A helical minibinder against a DUF4442 protein

The target was a bacterial DUF4442 domain-containing protein, with this sequence: MVIDARRIEALWRRLAPLPGGGRIFGWLLGRAVPYSGSIRPRVLELEPGRAVVAIRDRRRLRNHFRSLHALALANVAELAAGLAMTLALPAGTRGIPVRLEMDYLKKARGRVVADGRASPPRQVTGDTESTATAELSDEAGDVVARGVVIWQLTPREP

Its site lay near the N-terminus, on a mostly helical surface where hydrophobic side chains sat among arginines. The binder, a 63-residue miniprotein with two helices, began as: SPEEDQRIFLAMLRTIIRLGILKRELKEAAEDGGEGAEEIELIDEEIDRSMEALFEFLDAIDQ

A model of the two together, with the target as the first chain:
């Protein structure tokens, strides 16, 4: 199944007004984009260049220190950053993530909110790198992790 | 019409959610032995097919 920015936006438009729509959106997106569904994400905000995604502290996502596993944090960071980037890409542009860098700053417990942001070039005429970011905060408002996702952008062939 | 489009969307969505619930119930029943893997795979294929149909519907109405 191929899912692009237009399909993502159309799905969000239909789900966002529904009770629990952000959670349903996250579950459906996890079916279409591997790895994201395992963290049971809830999308709170979604627009070109910005995606806010929450996950809750669940037993399956914890390490042996009873904190959220680093891989769960990386997963939600990549999801939020990737949604922000995907929706902001100019028409006729393909992008793929090629690098994820994570800084883990504080043990993450409880609900974590990832604030994903991206500002790709308005036009892509050749192979270009563009950066998307995600800042992850706990319920106290402390930043628990930061992700930087490097995307390779290419013009889509006619 | 927009109301008819939303009604169809919700019907398609309801089908996908019911399949997800069925999958979860089958996984719980099969936890002891790994039996039921083929049945779970068939349900996953139906979810994927239903999701593609949902997205094709969204493509058609969001033109």
């Amino acid at each position: 199944m191929v899912i692009d920015a237009r399909r993502i936006e159309a799905l969000w438009r239909r789900l966002a007004p529904l009770p629990g729509g952000g959670r349903i959106f996250g579950w459906l997106l996890g079916r279409a984009v591997p790895y994201s569904g395992s963290i049971r994400p809830r999308v709170l905000e979604l627009e070109p260049g910005r995606a806010v995604v929450a996950i809750r502290d669940r037993r399956r996502l914890r390490n042996h220190f009873r904190s959220l596993h680093a891989l769960a944090l990386a997963n939600v960071a990549e999801l939020a950053a990737g949604l922000a980037m995907t929706l902001a890409l100019p028409a006729g542009t393909r992008g793929i993530p090629v690098r994820l860098e994570m800084d883990y700053l504080k043990k993450a417990r409880g609900r974590v909110v990832a604030d994903g942001r991206a500002s790709p070039p308005r036009q892509v005429t050749g192979d270009t790198e563009s950066t998307a970011t995600a800042e992850l905060s706990d319920e106290a408002g402390d930043v628990v992790a930061r992700g930087v996702v490097i995307w390779q952008l290419t013009p889509r062939e006619p | 019409s927009p109301e008819e489009d939303q009604r169809i969307f919700l019907a398609m969505l309801r089908t996908i959610i019911r399949l997800g619930i069925l999958k979860r119930e089958l996984k719980e029943a099969a936890e002891d032995g790994g039996e039921g893997a083929e049945e779970i795979e068939l349900i996953d294929e139906e979810i994927d097919r239903s999701m593609e149909a949902l997205f094709e519907f969204l493509d058609a109405i969001d033109q």

All structures and effects on binding described here were estimated by computation, and only experiments could confirm them.

On the binder's first helix, Gln6 hydrogen-bonded to target Arg14, while Phe9, Leu10, Leu13 and Ile16 covered a largely hydrophobic patch. On the second, Met51, Phe55 and Leu58 supplied more packing, and acidic residues paired with target Arg7, Arg13 and Arg31. Each mutant carried edits to the binder and was compared with its parent, the best design up to that point.

The first mutant, with tyrosine in place of Phe9 and glutamate in place of Leu10, scored far below the parent. Phe9 had rested against target Leu11, Arg14 and Leu15, and Leu10 against target Leu18. The mutant could not be placed reliably on the target. A hydroxyl and a charge were probably costly to bury among leucines, which cannot replace the hydrogen bonds that water provides.

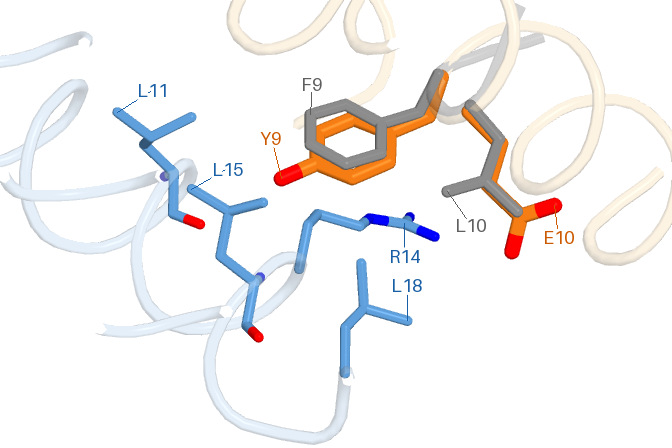
Tyrosine in place of Phe9 and glutamate in place of Leu10, overlaid on the parent's pose, with old side chains gray, new ones orange, and target Leu11, Arg14, Leu15 and Leu18 blue. Dashes in these pictures mark polar contacts in a single prediction; the text counts only contacts that most of the models share.

With leucine in place of both Phe9 and Phe55, predicted affinity fell sharply. Phe55 had touched target Met1, Ile3, Arg7 and Leu11, so each helix gave up a well-connected ring, and no dependable binding mode emerged. Leucine is hydrophobic but smaller, and may have left a gap at either position.

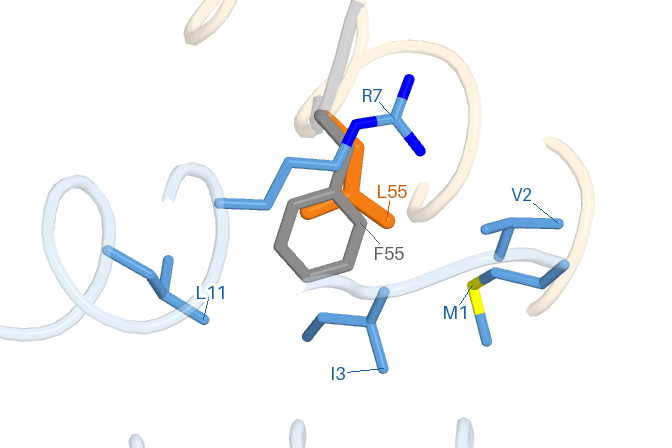
Leucine in place of Phe55, with target Met1, Val2, Ile3, Arg7 and Leu11.

Glutamate in place of Asp44, together with aspartate in place of Glu52, was strongly disfavored by the calculation. Asp44 had held target Arg31 through a salt bridge and a backbone hydrogen bond, while Glu52 had paired with target Arg7. The mutant's placement was uncertain even though both charges survived, suggesting that side-chain length mattered at one position or both.

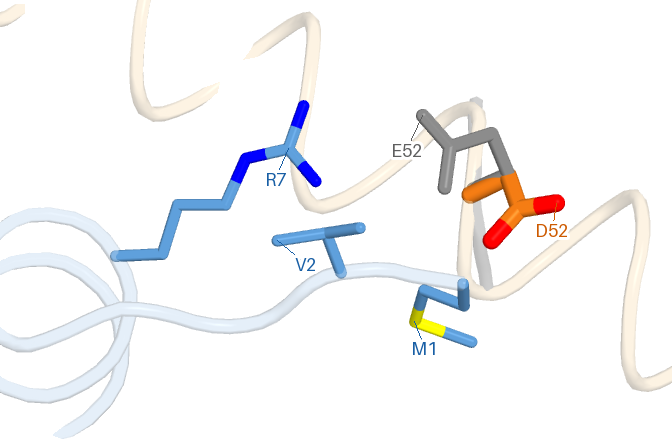
Aspartate in place of Glu52, overlaid on the parent's pose near target Met1, Val2 and Arg7.

Alanine in place of Pro2 and glutamate in place of Asp59 put the next mutant far below the parent. Pro2 had only grazed target Arg14, whereas Asp59 had lain against target Arg7 and formed a salt bridge with it. A longer acid may have fitted poorly there, but without a trustworthy complex the cause remained open.

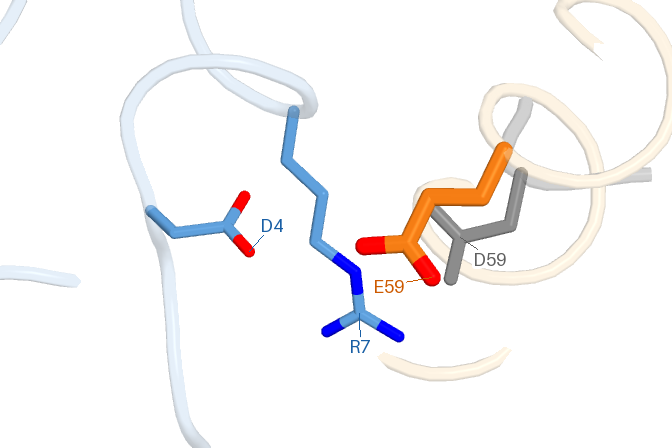
Glutamate in place of Asp59, overlaid on the parent's pose near target Asp4 and Arg7.

With alanine in place of Leu58 and tyrosine in place of Asp59, predicted affinity fell. Leu58 had covered target Ala10 and Leu11, but alanine reached only Ala10. Tyr59 lay against target Arg6 and Arg7 without the old salt bridge, and binder Glu52 also lost its bridge to Arg7. New packing elsewhere, including binder Leu13 against target Leu15, apparently did not compensate.

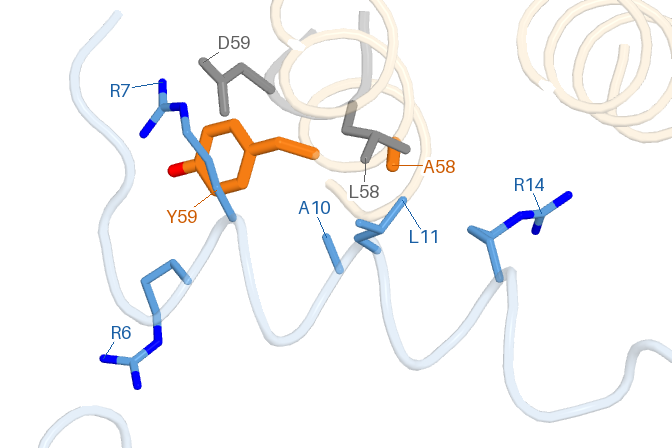
Alanine in place of Leu58 and tyrosine in place of Asp59, with target Arg6, Arg7, Ala10, Leu11 and Arg14.

A mutant with glutamine in place of Arg18 and isoleucine in place of Met51 scored above the parent. Position 18 made no lasting target contact in either form, and Ile51 met the same target residues as methionine: Met1, Leu28 and Arg31. The contacts therefore did not explain the gain. A less flexible side chain might have helped, as might less positive charge opposite an arginine-rich site. Both edits were carried into the new parent.

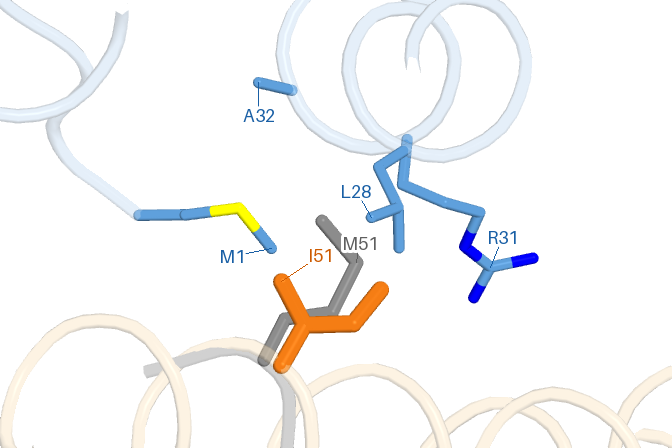
Isoleucine in place of Met51, with target Met1, Leu28, Arg31 and Ala32.

Proline in place of Glu3, combined with alanine in place of Glu41, was disfavored by the calculation. Neither position engaged the target consistently, before or after. Any cause was presumably indirect, such as weaker long-range attraction to the arginines or an altered start to the first helix.

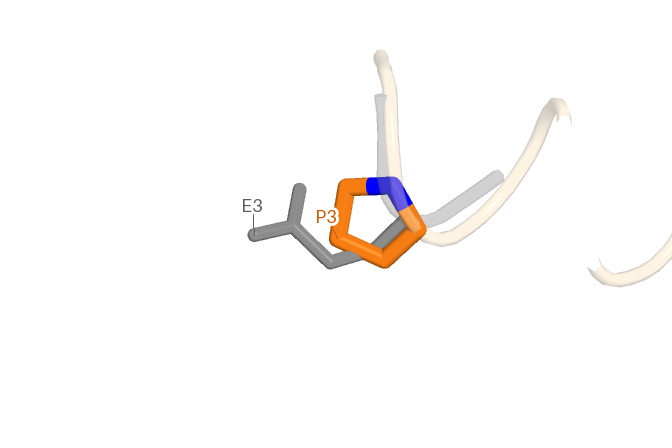
Proline in place of Glu3, with no target residue near enough to draw.

With valine in place of Leu26 and isoleucine in place of Leu58, the mutant scored below the parent. Position 26 stayed out of the interface. Ile58 kept target Leu11 but lost Ala10, while binder Ile61 gained contact with target Arg14. Isoleucine branches closer to the backbone than leucine, and that shape may have suited this surface less well.

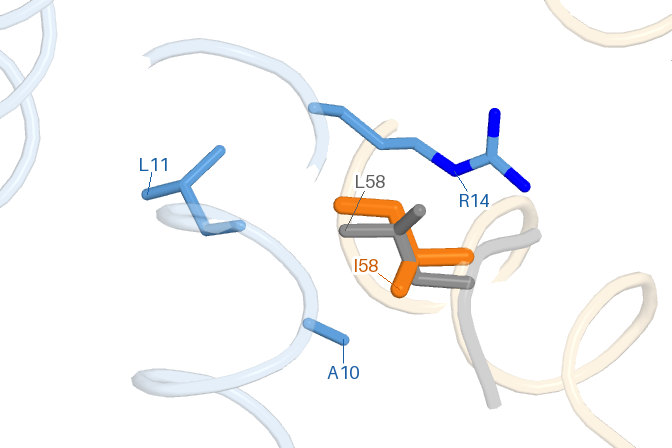
Isoleucine in place of Leu58, with target Ala10, Leu11 and Arg14.

Tyrosine in place of Ile17 and glutamine in place of Asp44 brought a steep fall in predicted affinity. Ile17 had touched target Ile24, and Asp44 had paired with target Arg31; the mutant had no convincing bound position. Neutral glutamine cannot form a salt bridge, although the bulkier tyrosine could also have contributed.

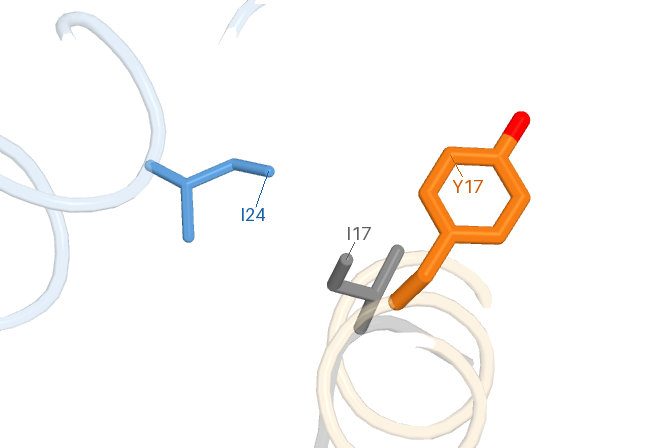
Tyrosine in place of Ile17, overlaid on the parent's pose near target Ile24.

With leucine in place of Phe55 and valine in place of Ile61, predicted affinity rose. Leu55 kept target Met1 and Arg7 but gave up Ile3 and Leu11, and position 61 still only brushed target Arg14. Elsewhere, binder Asp48 gained contact with target Met1, and binder Asp62 settled against target Ala10 and formed a salt bridge with Arg14. The smaller side chains may have let the second helix seat better. Leucine at 55 had also appeared in the earlier double-leucine mutant, making removal of Phe9 the likelier problem there. This mutant became the parent.

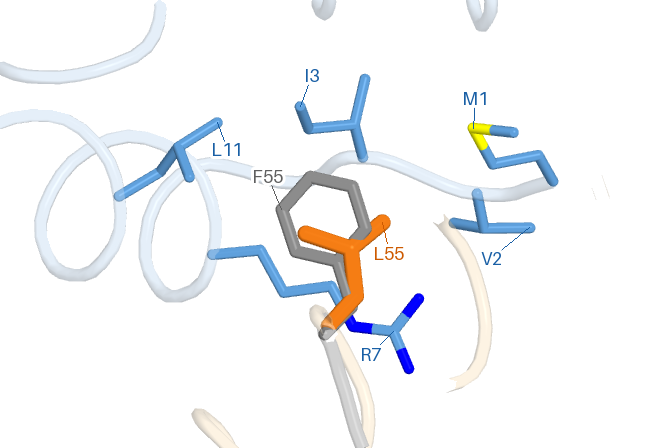
Leucine in place of Phe55, with target Met1, Val2, Ile3, Arg7 and Leu11.

Arginine in place of Ile21 and isoleucine in place of Leu58 were strongly disfavored as a pair. Position 21 made no stable target contact either way, and Ile58 retained target Ala10 and Leu11. The losses lay elsewhere: binder Gln6 no longer hydrogen-bonded to target Arg14, and binder Asp48 and Asp62 parted from target Met1 and Ala10, respectively. The added charge or altered branching may have shifted the binder.

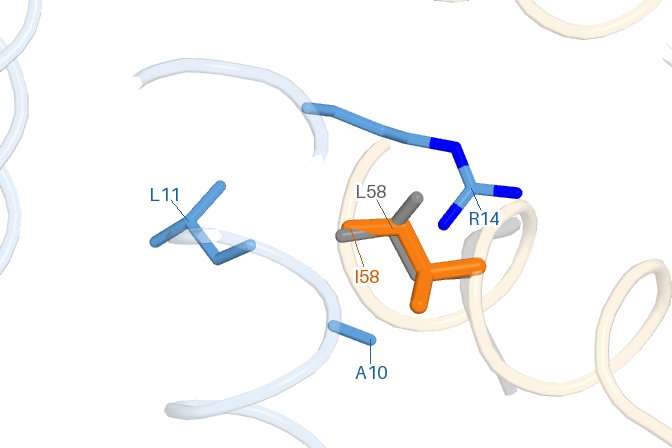
Isoleucine in place of Leu58, beside target Ala10, Leu11 and Arg14.

The mutant carrying asparagine in place of Asp44 and isoleucine in place of Leu58 scored far below the parent. Its position was too uncertain for new contacts to be read. Asparagine resembles aspartate in size but lacks the charge, so losing the salt bridge to target Arg31 was a plausible contributor.

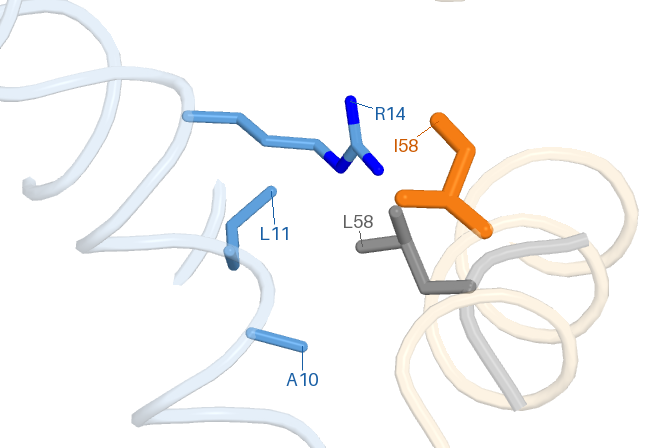
Isoleucine in place of Leu58, overlaid on the parent's pose near target Ala10, Leu11 and Arg14.

When asparagine in place of Asp44 came with aspartate in place of Glu56, predicted affinity again fell a long way. No reliable complex was found. Glu56 had made only a glancing contact with target Arg7, so suspicion rested mainly on the change opposite target Arg31.

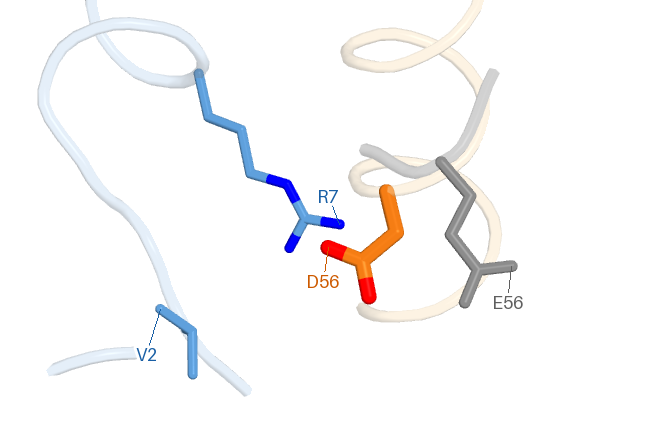
Aspartate in place of Glu56, overlaid on the parent's pose near target Val2 and Arg7.

Arginine in place of Gln6 came with leucine in place of Ala29, and the calculation heavily disfavored the pair. Gln6 had hydrogen-bonded to target Arg14, while Ala29 had no regular partner on the target. Setting one arginine against another probably introduced repulsion, though the mutant yielded no credible pose in which to check this.

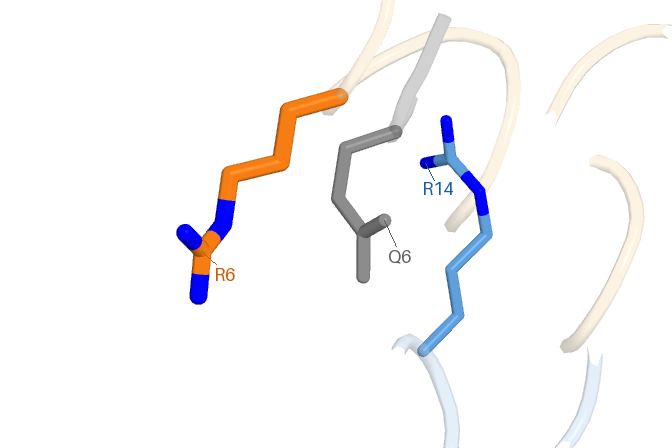
Arginine in place of Gln6, overlaid on the parent's pose near target Arg14.

Alanine in place of Glu35 and isoleucine in place of Leu58 gave a mutant that scored far below the parent. Glu35 had sat in the binder's loop without persistent target contact, and Leu58 against target Ala10 and Leu11. The mutant's binding mode was unresolved, and the old contacts did not explain so large a drop.

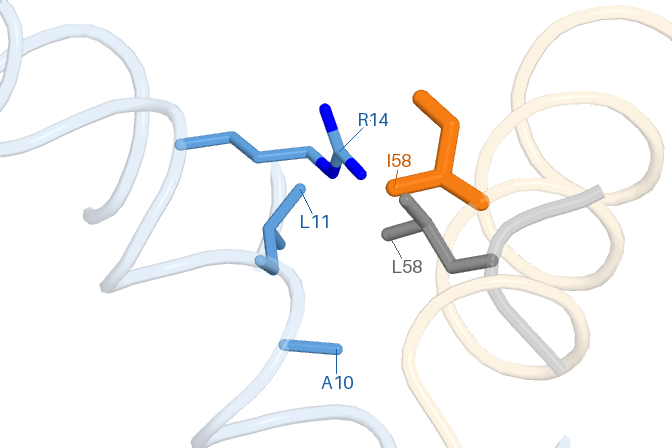
Isoleucine in place of Leu58, superimposed on the parent's pose beside target Ala10, Leu11 and Arg14.

With alanine in place of Arg24 and isoleucine in place of Leu58, predicted affinity fell. Position 24 remained outside the interface. Ile58 still touched target Leu11, but neither it nor binder Asp62 now reached target Ala10. If removing a positive charge helped at all, it was apparently outweighed.

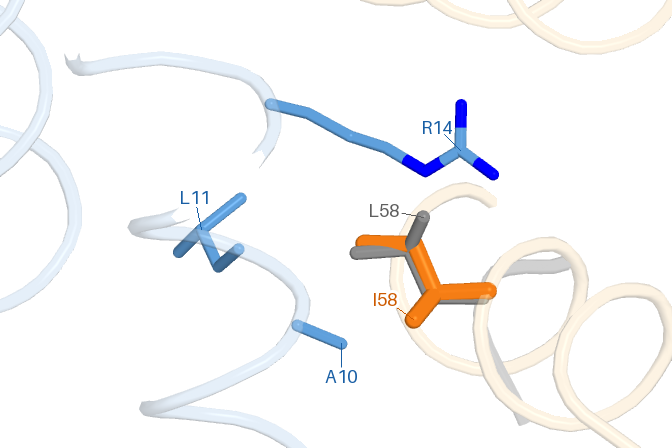
Isoleucine in place of Leu58, near target Ala10, Leu11 and Arg14.

Asparagine in place of Asp44, alongside arginine in place of Glu45, was strongly disfavored by the calculation. Glu45 had no consistent target contact, and the mutant found no dependable position. Neutralizing the partner of target Arg31 while reversing the charge next door probably made this stretch of helix less attractive to that arginine.

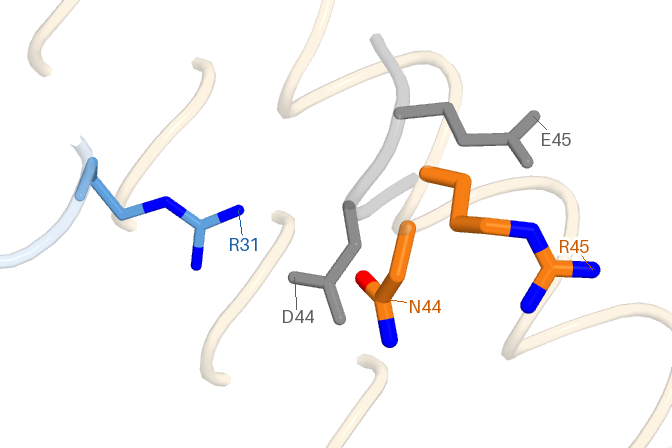
Asparagine in place of Asp44 and arginine in place of Glu45, overlaid on the parent's pose near target Arg31.

Aspartate in place of Glu56, paired with isoleucine in place of Leu58, scored below the parent. Asp56 turned a marginal contact with target Arg7 into a salt bridge. Ile58 kept target Leu11 and exchanged Ala10 for Arg14, and binder Asp62 again lost target Ala10. A new salt bridge thus did not guarantee a better prediction when nearby packing changed too.

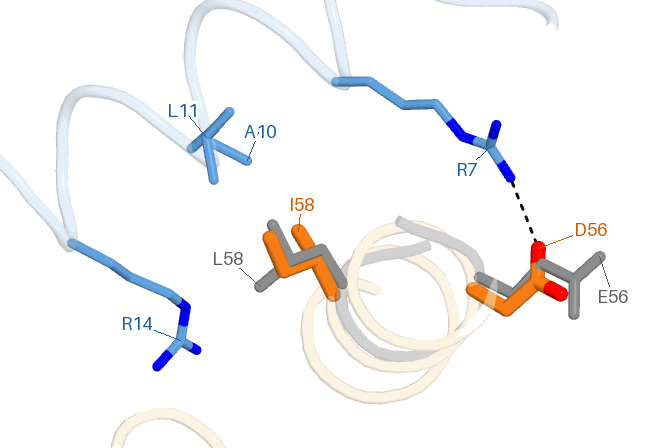
Isoleucine in place of Leu58 and aspartate in place of Glu56, with target Arg7, Ala10, Leu11 and Arg14.

With methionine in place of Ile16 and asparagine in place of Ile51, predicted affinity fell steeply. Ile16 had leaned on target Trp27, and Ile51 on target Met1, Leu28 and Arg31. The mutant could not be positioned with confidence. A polar amide was probably a poor match for the largely hydrophobic surroundings of position 51, though the more flexible methionine may have shared the blame.

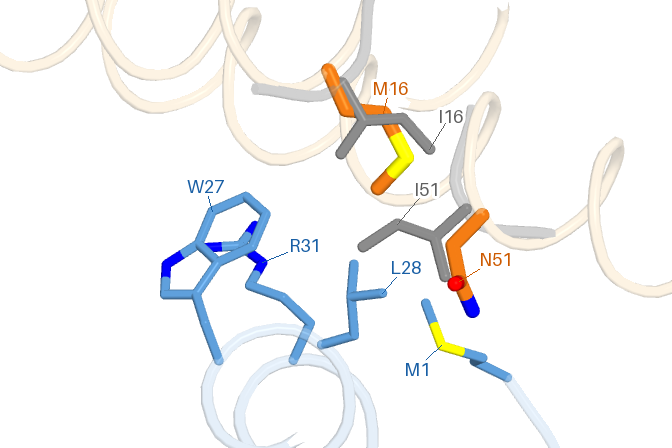
Asparagine in place of Ile51 and methionine in place of Ile16, overlaid on the parent's pose near target Met1, Trp27, Leu28 and Arg31.

The best design overall carried glutamine in place of Arg18, isoleucine in place of Met51, leucine in place of Phe55 and valine in place of Ile61. It scored far above the starting design, and its interface was predicted with confidence. Its sequence was: SPEEDQRIFLAMLRTIIQLGILKRELKEAAEDGGEGAEEIELIDEEIDRSIEALLEFLDAVDQ

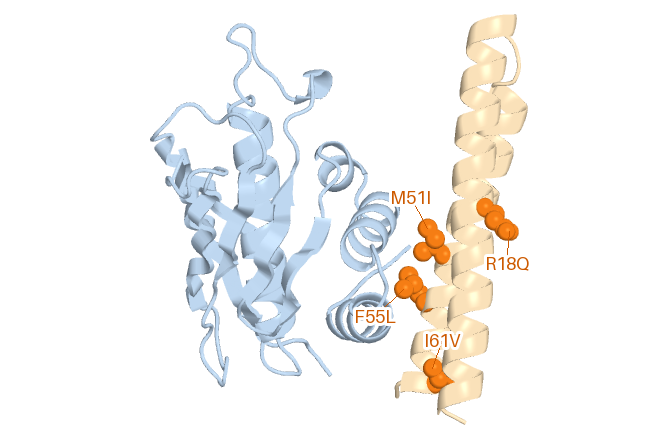
The whole final complex, with the target pale blue, the binder pale orange and the side chains that differ from the start as orange spheres.

For this target, the predictions favored a hydrophobic binder face bordered by acids that met the target's arginines. On the first helix, that meant phenylalanine at 9 against target Leu11, Arg14 and Leu15, aliphatic side chains at 10, 13 and 16, and glutamine at 6 to hydrogen-bond with target Arg14. On the second, Ile47, Ile51, Leu55 and Leu58 supplied the packing, while Asp44 and Asp48 paired with target Arg31, Glu52 and Asp59 with target Arg7, and Asp62 with target Arg13 and Arg14.

The predictions argued most consistently against replacing binder Asp44, even with glutamate or asparagine, and against isoleucine at 58. They also disfavored mutants that put polar groups into the hydrophobic face, added arginines, or changed the length of an acid already in a salt bridge. Because the edits always came in pairs, each of these preferences for a single position remained an inference.